Minibinder design against UPF0102 protein Clos_1471

The target was UPF0102 protein Clos_1471 from Alkaliphilus oremlandii.

Target sequence: MNKKIGAIGEQLAVHYLKNKGYRILDCNYRTRLGEIDIIAILNDTIVFVEVKTRSSGAFGTPSEAVNYKKQMTIRRVSQQYLLSNRIGEDDWNLRFDVIEVQLIEKKYKINHMENAF

Starting binder sequence: DEDEDAINDDGPNGSGSLDNVVRALKRELRRVARRIRRRIRAGPEDRRALRKDIRAYRRIVYVLRLLEN

Predicted starting complex, target first:
């Protein structure tokens, strides 16, 4: 995995989310079970985001879905986050999103898939 | 003398220029750096918050170096 491209993609996703009015709660939240790339909040919803970054090259290529094992890992790590921060699950809507970032020379494109899993 | 620049050249429609992002990241880096200095001067009452700010600072520096070569 290209750490350089992933780091750029994550910061672009953060930039995008801030422009949409989200507040960023944490990035790269890790536990022994796994990692969540971005945790954000908008209104009464806490959003757990997986970021997928790719460079340019293939037009029309379908987006890859987050596989089921990764989805379950993210769900379990999200519960650890809520507990660790004393956030009551019944007090908030929870949402799991995917943000795809495509880097195209000096430009980028975002595909934000809300409620992706 | 700092003006809060209301002009934010962000890409709100899901696409944009990396040059505009570089400018936005430089502003964010200054804000995070100031927040880190305040936390250090006040003493570490919340080590988790300080660690998160330091990680954010390092991520932004790293990404800026990649984008600016």
């Amino acid at each position: 995995m290209n750490k350089k491209i992933g780091a750029i993609g994550e910061q672009l996703a953060v930039h995008y989310l801030k422009n949409k009015g989200y507040r960023i709660l944490d990035c790269n939240y890790r536990t022994r079970l796994g990692e969540i790339d971005i945790i954000a909040i908008l209104n009464d919803t806490i959003v757990f985001v997986e970021v997928k970054t790719r460079s340019s090259g293939a037009f029309g290529t379908p987006s890859e879905a987050v596989n089921y094992k990764k989805q379950m890992t993210i769900r379990r790590v999200s519960q650890q986050y809520l507990l660790s921060n004393r956030i009551g699950e019944d007090d908030w809507n929870l949402r799991f999103d995917v943000i795809e970032v495509q880097l195209i020379e000096k430009k980028y494109k975002i595909n934000h898939m809300e409620n992706a899993f | 003398d700092e003006d809060e620049d209301a002009i934010n050249d962000d890409g709100p429609n899901g696409s944009g220029s990396l040059d505009n992002v570089v400018r936005a990241l430089k502003r964010e880096l200054r804000r995070v750096a100031r927040r880190i200095r305040r936390r250090i001067r006040a003493g570490p009452e919340d080590r988790r918050a300080l660690r998160k700010d330091i990680r954010a600072y390092r991520r932004i520096v790293y990404v800026l170096r990649l984008l600016e070569n």

All structures were predicted, and every effect on binding was computed from them rather than measured.

Step 1 introduced I7M/P12N, and computed binding went up. Binder Ile7 had made no lasting contact, whereas Met7 lay against target Tyr16, Asn19 and Tyr108. Binder Pro12 had hydrogen-bonded through its backbone to target Lys20; Asn12 instead paired backbones with target His112 and touched Glu114. Unlike proline, asparagine has a backbone NH to donate, which may have helped. Binder Asp9 also gained a salt bridge to target Lys20. This design became the parent sequence.

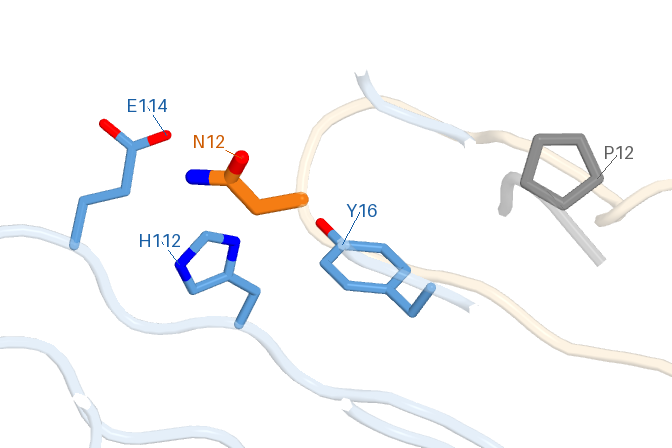
P12N near target Tyr16, His112 and Glu114, with the old binder overlaid on the new pose, the old side chain gray, the new one orange and target residues blue. Only one of the repeated predictions is pictured each time, with dashes for its possible hydrogen bonds; the description keeps to bonds found in a majority of the models.

Step 2, I60R/V63I, sent computed binding sharply down. In the binder's third helix, Ile60 had only grazed target Gln11, and Arg60 brought a positive charge close to target Lys18. Binder Val63 had fitted against target Ala7, Ile8 and Gln11, but the larger Ile63 lost Ile8. Repulsion and a poorer fit may both have contributed.

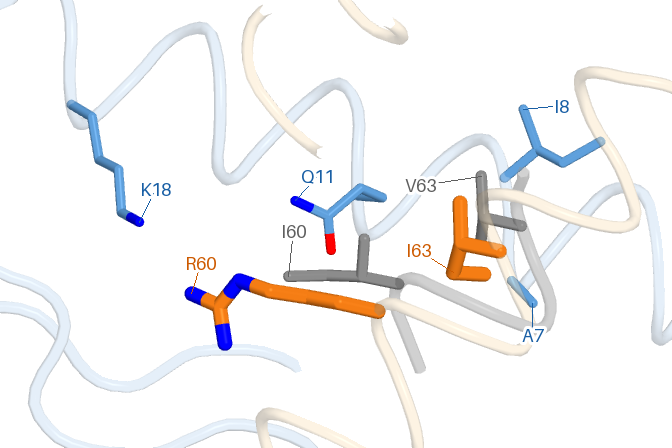
I60R/V63I with target Ala7, Ile8, Gln11 and Lys18.

With S17T/R48K in step 3, computed binding held about level. Binder residue 17 stayed at the margin of target Lys106 and Tyr108. Binder Lys48 gave up the arginine's hydrogen bond to target Asn85, apparently at little cost. The parent sequence was kept.

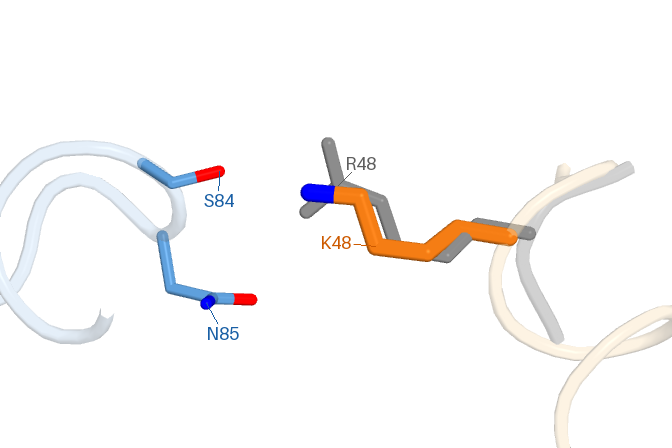
R48K beside target Ser84 and Asn85.

Step 4 tried G16R/L18W/I60K, and computed binding went down. Binder Arg16 kept the glycine's backbone bond to target Tyr108 and added contact with Tyr16. Binder Leu18 had nestled among target Leu12, Lys106, Lys107 and Tyr108; Trp18 traded Leu12 and Lys107 for Ile8 and Glu105. Binder Lys60 remained peripheral. The bond from binder Asn12 to target His112 disappeared, suggesting that the added bulk disturbed the backbone pairing.

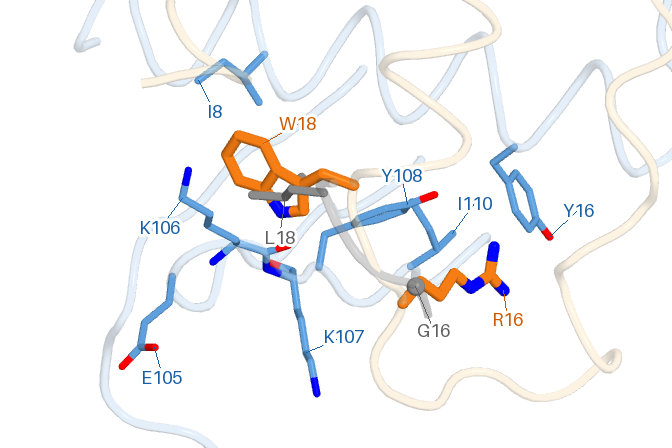
G16R/L18W among target Ile8, Tyr16 and Glu105 through Tyr108.

S15N/L18Y/L67F followed in step 5, with computed binding going far down. Binder Asn15 touched target Lys109 as serine had, Tyr18 kept most of the leucine's partners, and Phe67 added target Leu12 to the existing Ile8 contact. However, the binder's links from Asp9 to target Lys20 and from Asn12 to His112 broke. The rings may have fitted locally at the expense of more distant contacts.

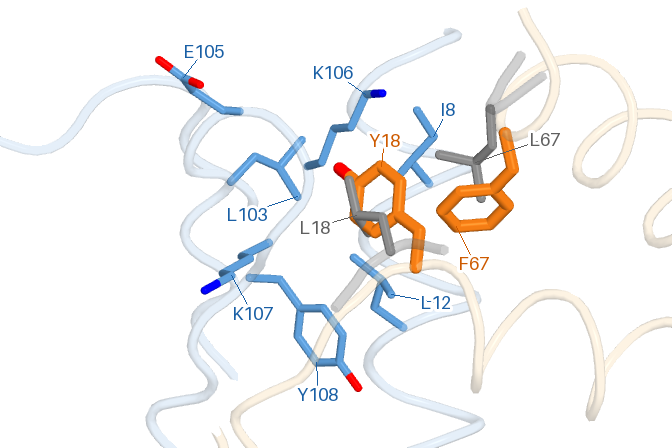
L18Y/L67F around target Ile8, Leu12, Lys106 and Tyr108.

In step 6, N12K/G14N/L18P brought computed binding steeply down. The binder shifted, and all three positions lost their backbone bonds: residue 12 to target His112, 14 to Ile110 and 18 to Lys106. Proline cannot donate such a bond, and Pro18 retained only target Lys107. Binder Asp19 and Val21 paired with target Tyr108 and Lys106 instead, suggesting a slipped strand register.

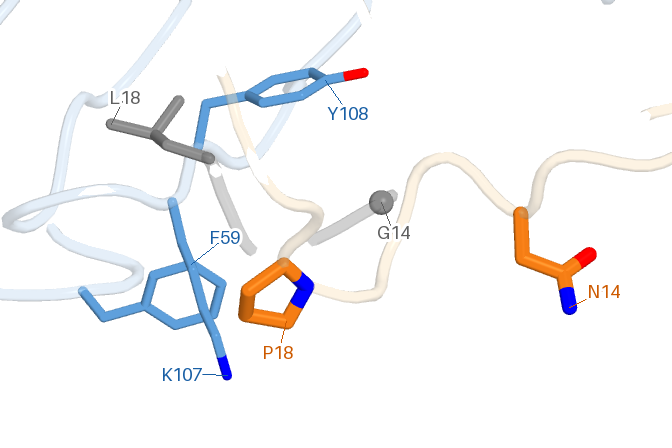
G14N/L18P with target Phe59, Lys107 and Tyr108, the old binder overlaid on the new pose.

Step 7 combined G16W/R48L/V63L, and computed binding went down by a wide margin. The binder could not be placed reliably, so its new contacts were unknown. In the parent sequence, Gly16 had bonded to target Tyr108, Arg48 to Asn85, and Val63 had rested on the target helix around Ile8. Crowding by tryptophan was one possible cause.

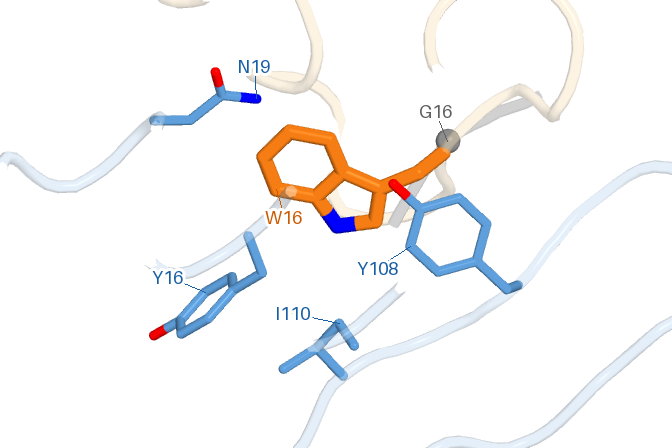
G16W with target Tyr16, Asn19, Tyr108 and Ile110.

After N13E/E28P/L67T in step 8, computed binding went down. Binder residue 13 remained marginal, and Thr67 still reached target Ile8. Pro28 removed the salt bridge from binder Glu28 to target Lys18 and may have strained the binder's second helix. Binder Leu18 also lost target Lys107 and Tyr108.

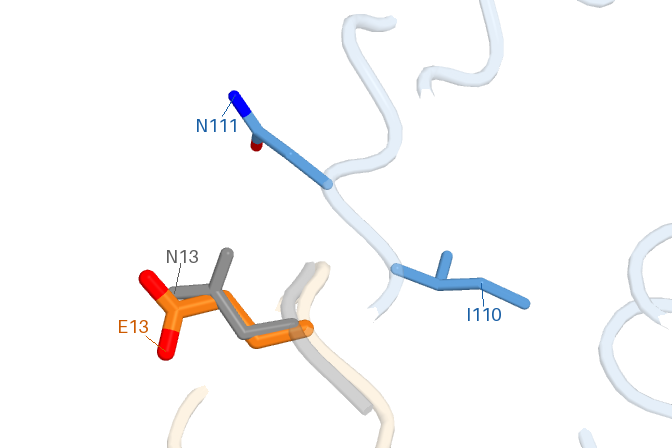
N13E next to target Ile110 and Asn111.

Step 9 was L18A/R48Q, and computed binding went down heavily. Binder Ala18 merely brushed target Lys107, losing the leucine's contacts and its backbone bond to Lys106, while Gln48 no longer held target Asn85. The binder moved, and its Asn12 came unpaired from target His112. Alanine was probably too small to anchor this site.

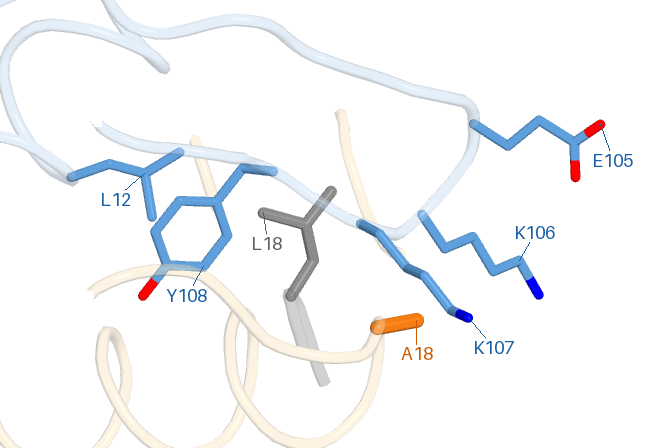
L18A facing target Leu12 and Glu105 through Tyr108.

M7Q/R48T/R59F, in step 10, took computed binding down. Binder Gln7 only skimmed target His15 and Asn19, without the methionine's aromatic partners, and Thr48 lost target Asn85. Binder residue 59 moved from target Cys27 to Ala7, Glu10 and Gln11 as phenylalanine. That new contact apparently did not offset the losses.

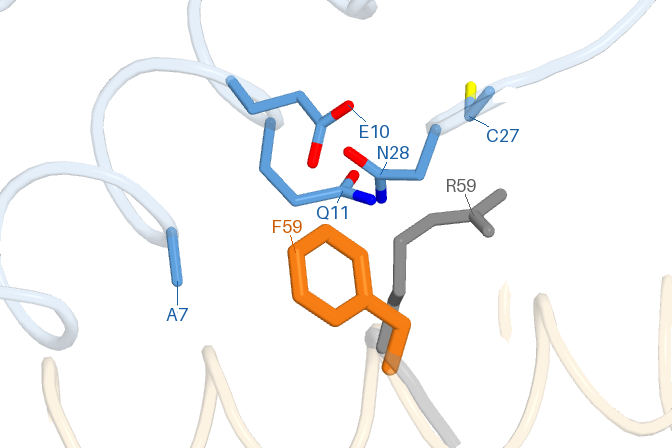
R59F with target Ala7, Glu10, Gln11, Cys27 and Asn28.

Step 11 made G14A/S17T/K52L, and computed binding went up. Binder Ala14 preserved the glycine's backbone bond to target Ile110 and set its methyl group against Tyr16. Binder Thr17 stayed marginal, while Leu52 gave up the lysine's hydrogen bond to target Leu25 and most of its contact with Asp26. The small hydrophobic addition at position 14 was a plausible cause, though it was never tested alone. These changes were carried into the new parent sequence.

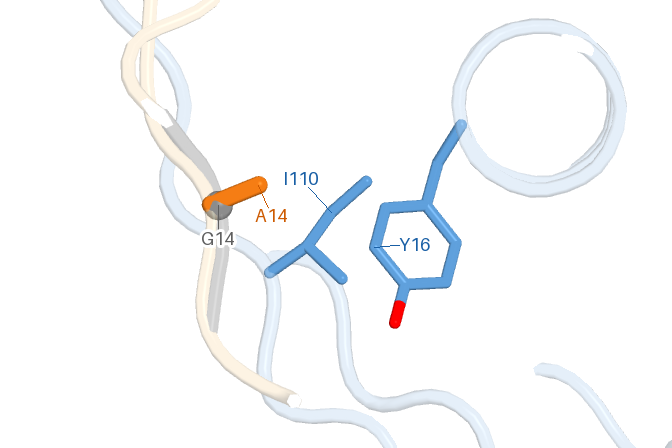
G14A beside target Tyr16 and Ile110.

For I60H/L67Y in step 12, computed binding went a long way down. Binder His60 stayed at the fringe of target Gln11, as isoleucine had. Binder Tyr67 left the leucine's partner, target Ile8, and only grazed Lys106, while binder Val63 lost target Ala7 and Ile8. The third helix seemed to have loosened from this hydrophobic patch.

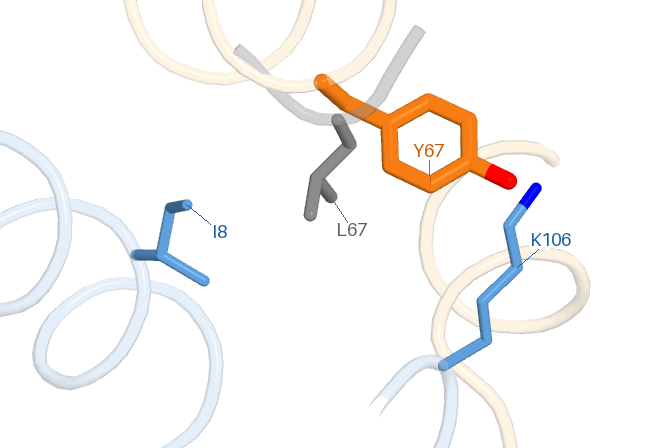
L67Y with target Ile8 and Lys106.

Step 13, R41A/R48K, left computed binding essentially unchanged. Binder residue 41 had no persistent target contact in either form. In this parent sequence, Arg48 also formed a salt bridge with target Asp26; Lys48 lost it but kept the hydrogen bond to Asn85. Neither change was adopted.

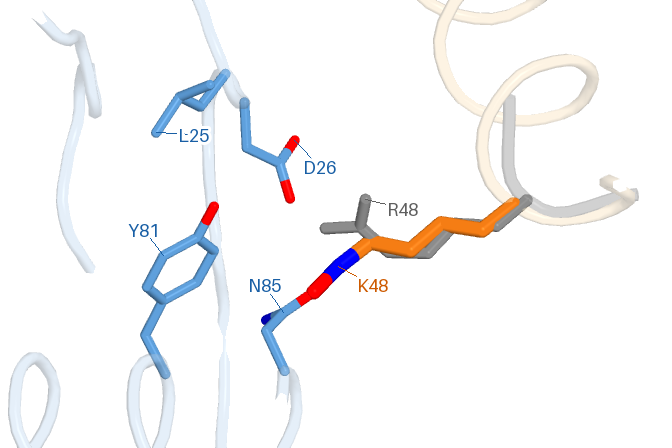
R48K near target Leu25, Asp26, Tyr81 and Asn85.

N13L/G16A/L18M in step 14 drove computed binding far down. Binder Leu13 and Ala16 gained contact with target Asn111 and Tyr108, respectively, and the backbone bonds at 16 and 18 survived. Binder Met18 reached target Lys107 but lost Leu12, and binder Gly11 lost its bond to target Lys20. These modest differences did not fully explain the drop.

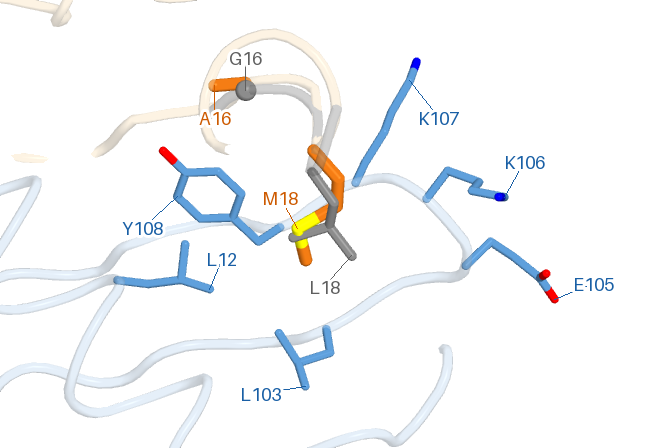
G16A/L18M among target Leu12, Leu103 and Glu105 through Tyr108.

Step 15 tested N13S/L25Y/Y62F, and computed binding went down. Binder residue 13 remained peripheral. Binder Leu25 had rested against target Gln11, which Tyr25 hardly reached, and Phe62 lost the tyrosine's contact with target Ala7. The salt bridges from binder Glu28 to target Lys18 and from binder Arg55 to target Asp26 also broke, perhaps because the helices settled differently.

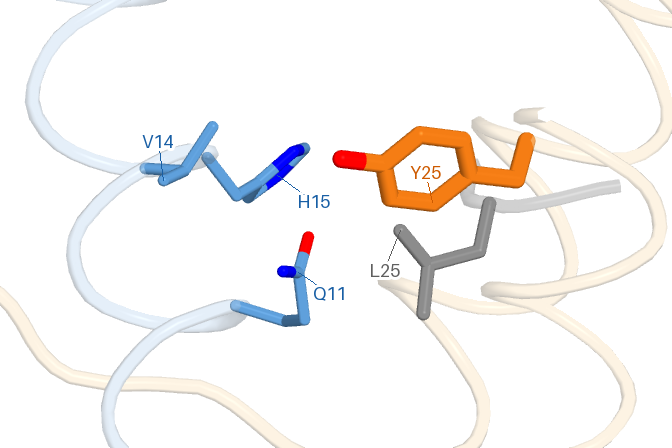
L25Y alongside target Gln11, Val14 and His15.

With R48K/I60L in step 16, computed binding stayed about the same. Binder Lys48 again kept target Asn85 and lost the Asp26 salt bridge, while Leu60 met target Gln11 more fully than isoleucine had. The parent sequence was retained.

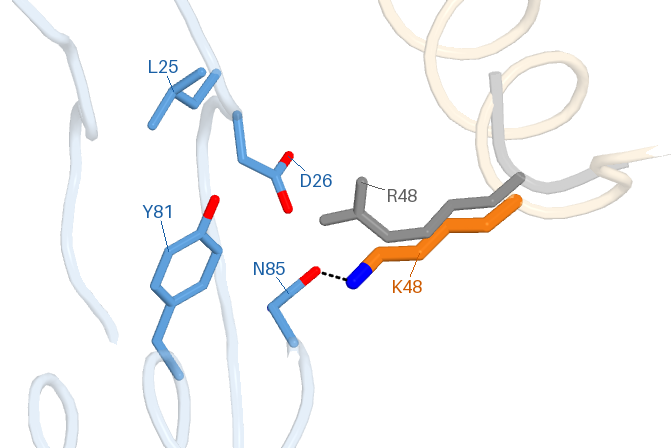
R48K with target Leu25, Asp26, Tyr81 and Asn85.

The best design came from step 11 and carried I7M/P12N/G14A/S17T/K52L. Its computed binding was up from the start, and its interface was predicted with confidence.

Final binder sequence: DEDEDAMNDDGNNASGTLDNVVRALKRELRRVARRIRRRIRAGPEDRRALRLDIRAYRRIVYVLRLLEN

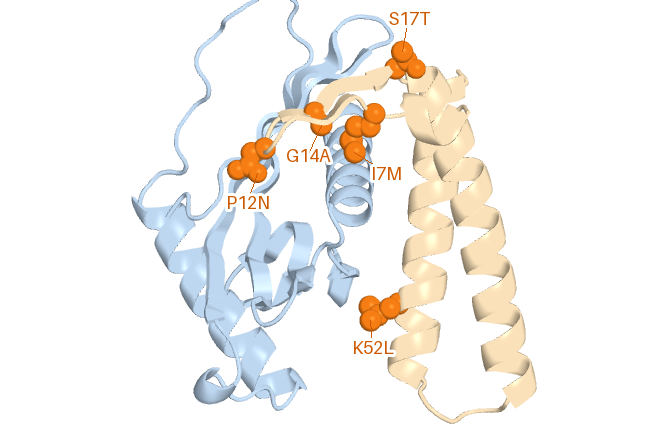
The final complex, with the target pale blue, the binder pale orange and the side chains that differ from the start as orange spheres.

Overall, the predictions favored a binder whose residues 12, 14, 16 and 18 paired backbones with target His112, Ile110, Tyr108 and Lys106. The preferred residues were Asn12, a small Ala14 against target Tyr16, Gly16, and Leu18 reaching target Leu12 and Tyr108. Nearby, binder Met7 touched target Asn19. Every replacement of binder Gly16 or Leu18 came with lower computed binding, although always alongside other changes.

Against the target helix spanning Lys4 to Leu12, the predictions favored compact aliphatic side chains at binder Val21, Leu25, Val63, Leu66 and Leu67, together with Tyr62. Charge pairs bordered this patch: binder Asp9 with target Lys20, binder Glu28 with target Lys18, and binder Arg48 and Arg55 with target Asp26. Lysine was tolerated at binder position 48, as was leucine at 60. With the caution that changes came in groups, the predictions argued against rings at binder positions 18, 25 and 67, larger side chains at 16 and 63, alanine at 18, proline at 18 or 28, and positive charge at 60.